Client: A tryptophan sits among the aspartates and nonpolar side chains of this site on my target, a Comamonas protein involved in mRNA turnover and stability.

The target sequence is: MKVSFFWIFSQDEKYPDCCTDIISEDGVDILACLLNDDGGQGYKNSIEWIDYGISKINKVIGNELKDFSWDRDSWGVNLRDDMAVIYSLLDDEYFVTMKINDFYDVLLRWRDFLNEDGENSVVVQK

My starting minibinder, 75 residues long, is: MSFMKRYKFRPPEREENVDKYKELFRLLLQIRALFVKVVKEYMDGKISEEEFVVYRREIQKVADEIIDKMIELNQ

How does it meet that tryptophan?

Consultant: The target's W75 lies on a strand, against F25 and L29 of the binder's first helix. That helix continues toward target F6, I8 and C19, while the binder's N-terminal loop runs past target D38, D73 and L90. All structures and outcomes here are computed, so treat them as plausible guesses rather than measurements.

Client: What does R10E/R26E do, in the loop and first helix?

Consultant: It is predicted to weaken binding greatly. Binder R26 originally forms salt bridges with target D91 and E93, and R10 lies near target D73. With both charges reversed, the binder has no reliable placement. Repulsion from this acidic surface is a likely cause, though neither mutation is isolated.

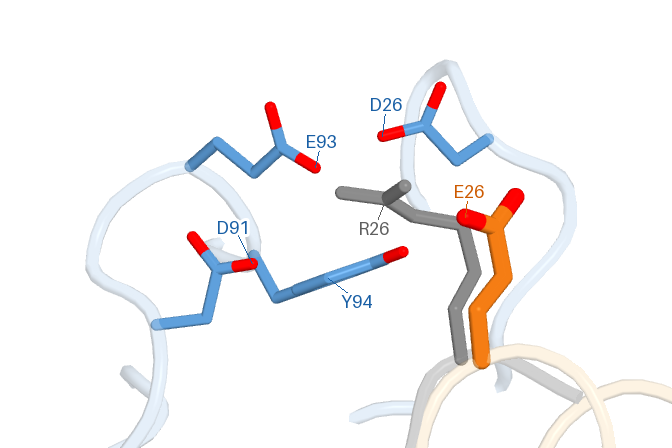
R26E beside target D26, D91, E93 and Y94, with the old side chain gray, the new one orange and target residues blue. In every panel, a dashed line is a polar contact in that particular model; the discussion ignores those that don't recur across predictions.

Client: And V36Y, farther along that helix?

Consultant: It ranks worse than the parent, meaning the best design so far. The valine rests on target C19. Tyrosine reaches target F6 and hydrogen-bonds to D17 and the C18 backbone, but binder K5 loses its contacts with target N36, D38 and G40. The larger ring may be accommodated at the loop's expense.

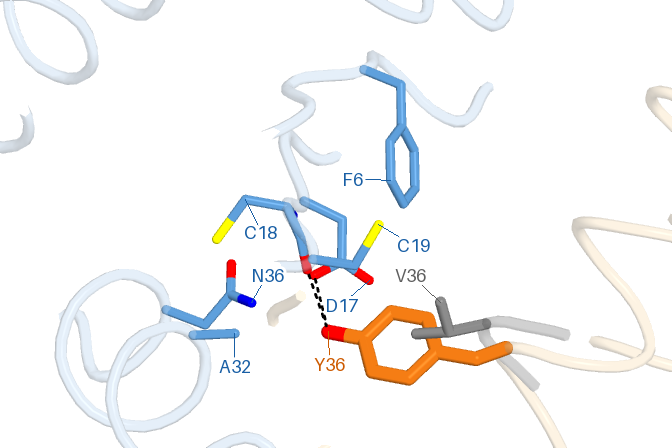
V36Y with target F6, D17, C18 and C19.

Client: What about R6G in the loop?

Consultant: Predicted binding is improved, and this becomes the parent. The arginine has no consistent partner, whereas glycine brushes target D38, G39 and G40. Binder F9 gains a backbone hydrogen bond to target S74, while binder K5 loses one to target G40. Glycine's flexibility perhaps lets the loop settle differently.

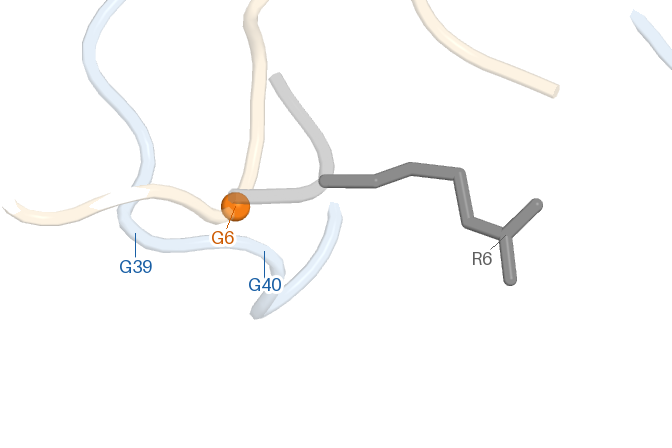
R6G near target G39 and G40.

Client: How does F35Y fare in the first helix?

Consultant: It underperforms in silico. Phenylalanine lies against target I8, while tyrosine hydrogen-bonds to target D17, the salt-bridge partner of binder R32. R32 loses its bond to the target's C18 backbone, and binder F9 its bond to target S74. The added hydroxyl may disturb an existing polar network.

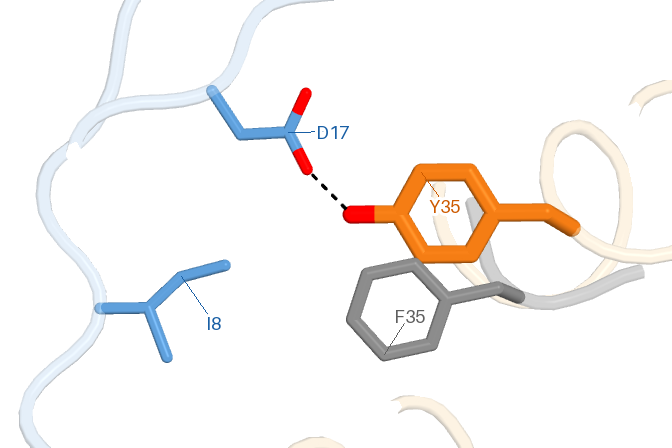
F35Y with target I8 and D17.

Client: Suppose that helix carries K22R/F25I.

Consultant: That ranks far worse, with no dependable binding arrangement. In the parent, binder K22 touches target D91, and F25 nestles against target W75, L90 and Y94. Arginine keeps the charge, so I suspect that branched isoleucine cannot replace the broad ring, but the pair doesn't establish this.

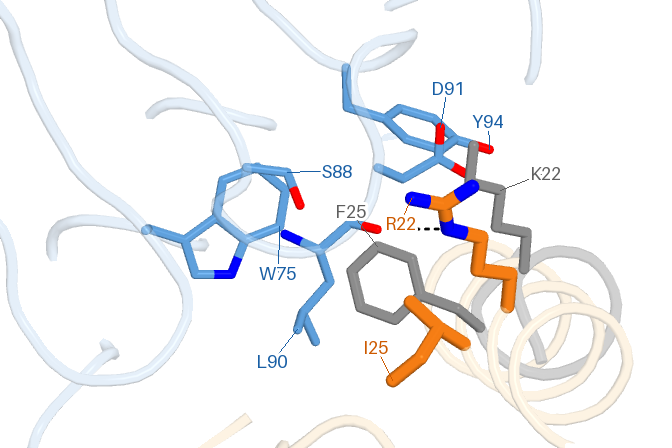
K22R/F25I among target W75, L90, D91 and Y94.

Client: What happens with F9Y/R32M, spanning loop and helix?

Consultant: Predicted binding is sharply reduced, and the binder's position becomes uncertain. The parent's F9 contacts target S74 and L90, while its R32 pairs with target D17 and bonds to the C18 backbone. Methionine can supply neither of arginine's polar interactions, which plausibly contributes.

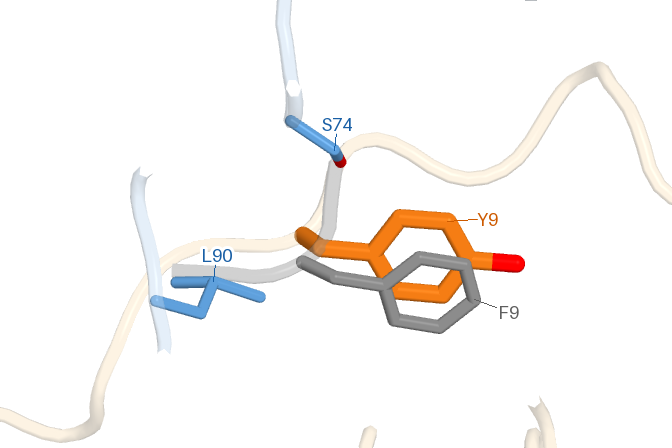
F9Y next to target S74 and L90.

Client: And R10Y in the loop?

Consultant: It is computed to be unfavorable. In this parent, R10 hydrogen-bonds to the backbone of target R72 and D73 and leans on L89. Tyrosine only grazes target L90, and the bond from binder F9 to target S74 disappears. Arginine's reach and multiple hydrogen-bond donors seem to secure the loop.

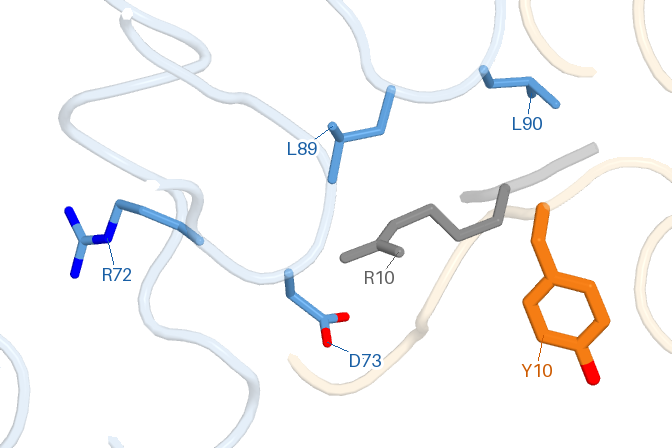
R10Y with target R72, D73, L89 and L90.

Client: What of Y21L/F25G/F35K, all in the first helix?

Consultant: The variant underperforms badly in silico and finds no convincing placement. It removes three binder rings: Y21 from target L90, F25 from the patch around target W75, and F35 from target I8. Lost nonpolar contact probably matters, and glycine may also loosen the helix, but their shares are unknown.

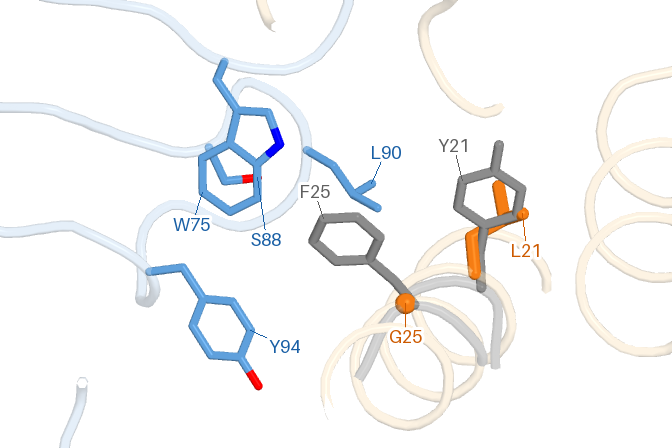
Y21L/F25G laid onto the parent's pose, with target W75, L90 and Y94.

Client: What does F9Y do by itself?

Consultant: It is predicted to weaken binding. Tyrosine keeps the contact with target L90 but loses both the packing and the backbone bond at S74. New contacts from binder M1 and R56 to target Y15 apparently don't compensate. The drop is smaller than for F9Y/R32M, suggesting that R32M adds its own cost there.

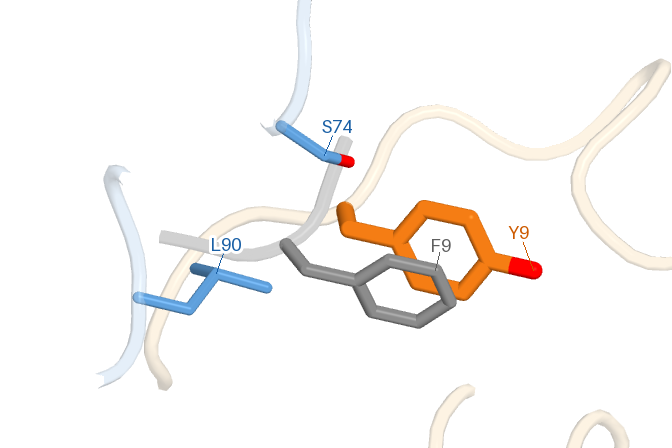
F9Y alongside target S74 and L90.

Client: How about R10V/P11E in the loop, together with R26Y in the helix?

Consultant: That combination ranks far worse. Valine loses arginine's bonds to the target backbone, and glutamate only skims target L90, where proline sat snugly. Binder F9 also lets go of target S74 and L90. Binder Y26 trades a salt bridge with target D26 for a hydrogen bond to D91 and contact with Y94. A loosened loop is a reasonable explanation, though no single mutation can be blamed.

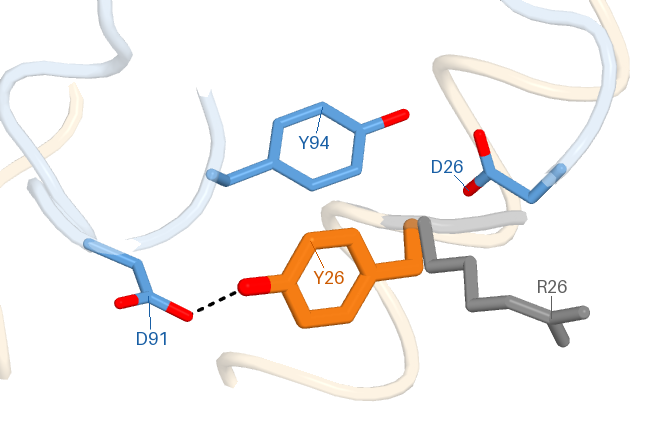
R26Y with target D26, D91 and Y94.

Client: And F25S alone, in the first helix?

Consultant: Predicted binding is greatly reduced. Where phenylalanine spans target W75, L90 and Y94, serine hardly reaches L90, and the binder shifts. Its R26 switches from target D26 to D91 and E93, and its F9 loses the bond to target S74. This isolates position 25 and suggests that a large nonpolar ring anchors the helix, consistent with the isoleucine and glycine variants.

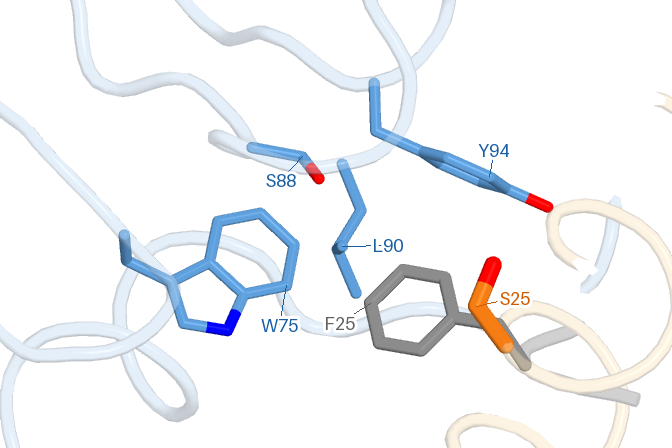
F25S facing target W75, S88, L90 and Y94.

Client: What about K5E/M43Q, in the loop and late in the first helix?

Consultant: The pair underperforms in silico. Binder K5 lightly touches target Y15, P16 and D38, and glutamate there puts a negative charge close to D38. Binder M43 lies against target F6 and V123, whereas the more polar glutamine only brushes F6. Either repulsion or lost packing could be responsible.

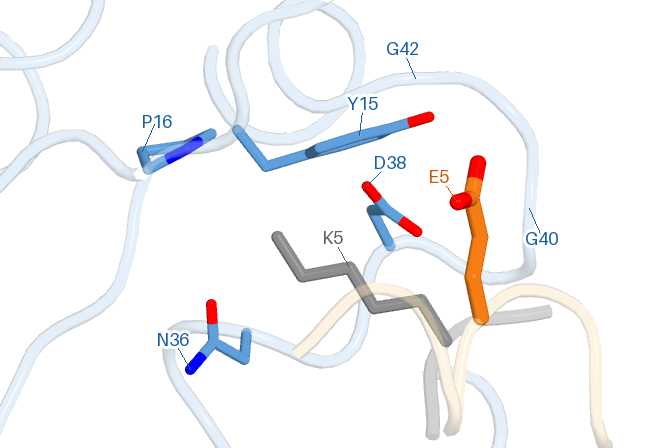
K5E near target Y15, P16, D38 and G40.

Client: And K5E/M43E?

Consultant: This is also computed to be unfavorable against the parent. Binder E5 now just grazes target G40, so repulsion from target D38 is doubtful as a common explanation. Binder E43, like glutamine, keeps only faint contact with target F6. Lost methionine packing fits both variants, but both also carry K5E.

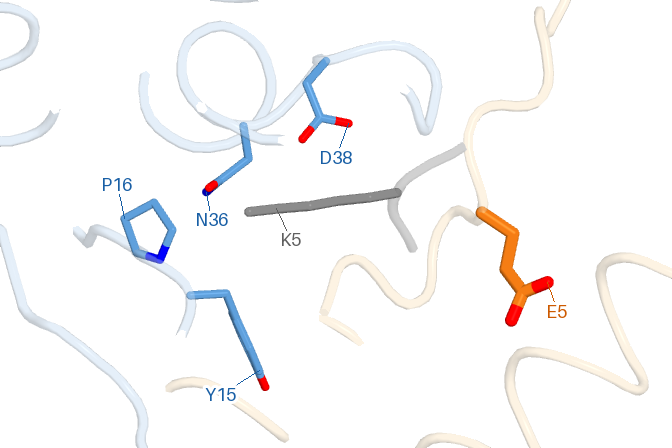
K5E with target Y15, P16, N36 and D38.

Client: What comes of K8M/F9A/K22Y, across the loop and first helix?

Consultant: It is predicted to weaken binding severely, leaving no trustworthy complex. The parent's K8 and K22 lie against target D73 and D91, and its F9 covers target S74 and L90. Removing two positive charges beside aspartates, along with a ring, may take away several supports at once.

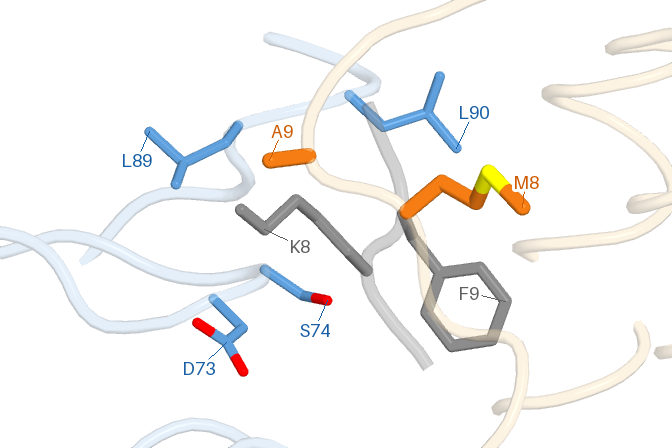
K8M/F9A laid onto the parent's pose, with target D73, S74, L89 and L90.

Client: How does K40M/F52Y/I59L do, across the first and second helices?

Consultant: It outperforms the parent in silico, and all three mutations are carried forward with R6G. Binder M40 keeps lysine's contact with target C19 and adds F6, a nonpolar pair that should suit methionine. In the second helix, position 52 barely reaches target I8 with either ring, and position 59 has no persistent target contact before or after. K40M offers the most visible explanation, but the others may contribute.

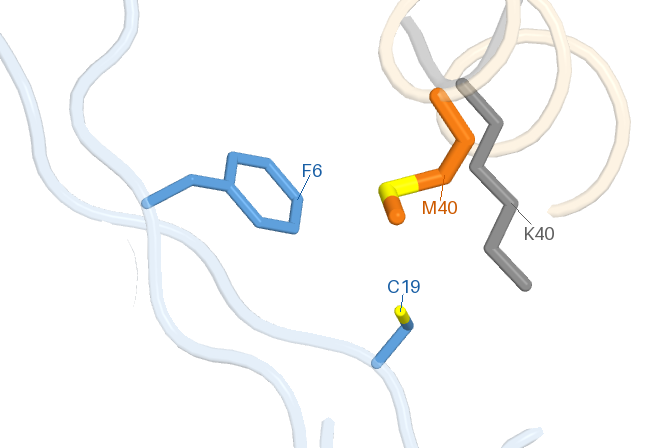
K40M beside target F6 and C19.

Client: And S2G/K5R, near the N-terminus?

Consultant: It is predicted to strengthen binding, so both are kept. Glycine touches target Y15 less than serine does, and arginine gives up lysine's faint contact with target G40 without finding a steady partner. Those contacts don't explain the gain. Elsewhere, binder K8 gains a salt bridge with target D73 and binder V39 meets target I8, so the effect may be indirect.

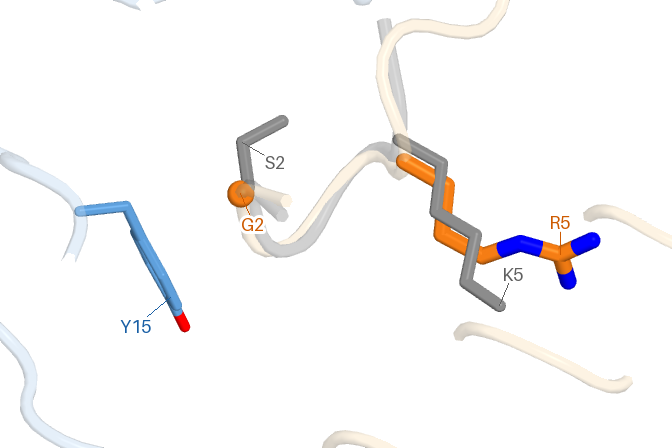
S2G/K5R with target Y15.

Client: Which design is best overall?

Consultant: The one carrying S2G/K5R/R6G/K40M/F52Y/I59L. It ranks far better than the start, and its interface is predicted with confidence.

Its sequence is: MGFMRGYKFRPPEREENVDKYKELFRLLLQIRALFVKVVMEYMDGKISEEEYVVYRRELQKVADEIIDKMIELNQ

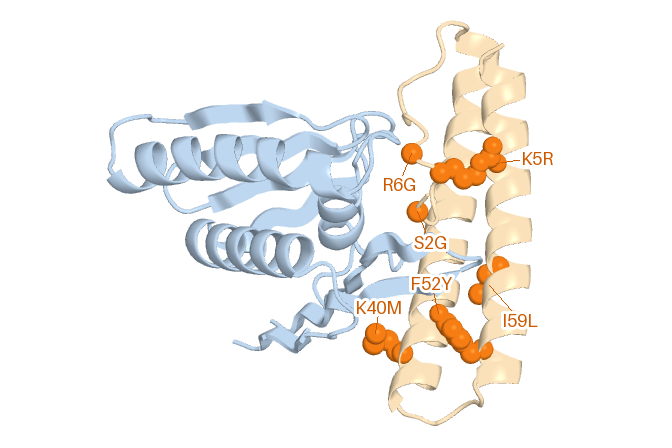
The whole final complex, with the target pale blue, the binder pale orange and side chains that differ from the start as orange spheres.

Client: So what does this target want from a binder?

Consultant: The predictions favor a helix that covers two nonpolar patches. At target W75, L90 and Y94, binder F25 has the clearest support, flanked by Y21 and L29. At target F6, I8 and C19, they favor nonpolar side chains such as binder F35, V36, V39, M40 and M43. The evidence for L29 and V39 is contact alone, and Y21, M40 and M43 are varied only in combinations.

Between the patches, they favor arginine at binder position 32, paired with target D17. In the binder's loop, they favor glycine at 6, phenylalanine at 9 against target S74 and L90, and arginine at 10 for the target's backbone, with K8 probably helping at target D73.

The predictions argue against shrinking binder F25 and against tyrosine at binder positions 9, 10, 35 or 36, even where it adds a hydrogen bond. With less certainty, they also discourage a polar residue at 43 and replacing the binder's positive charges with glutamate near this acidic surface.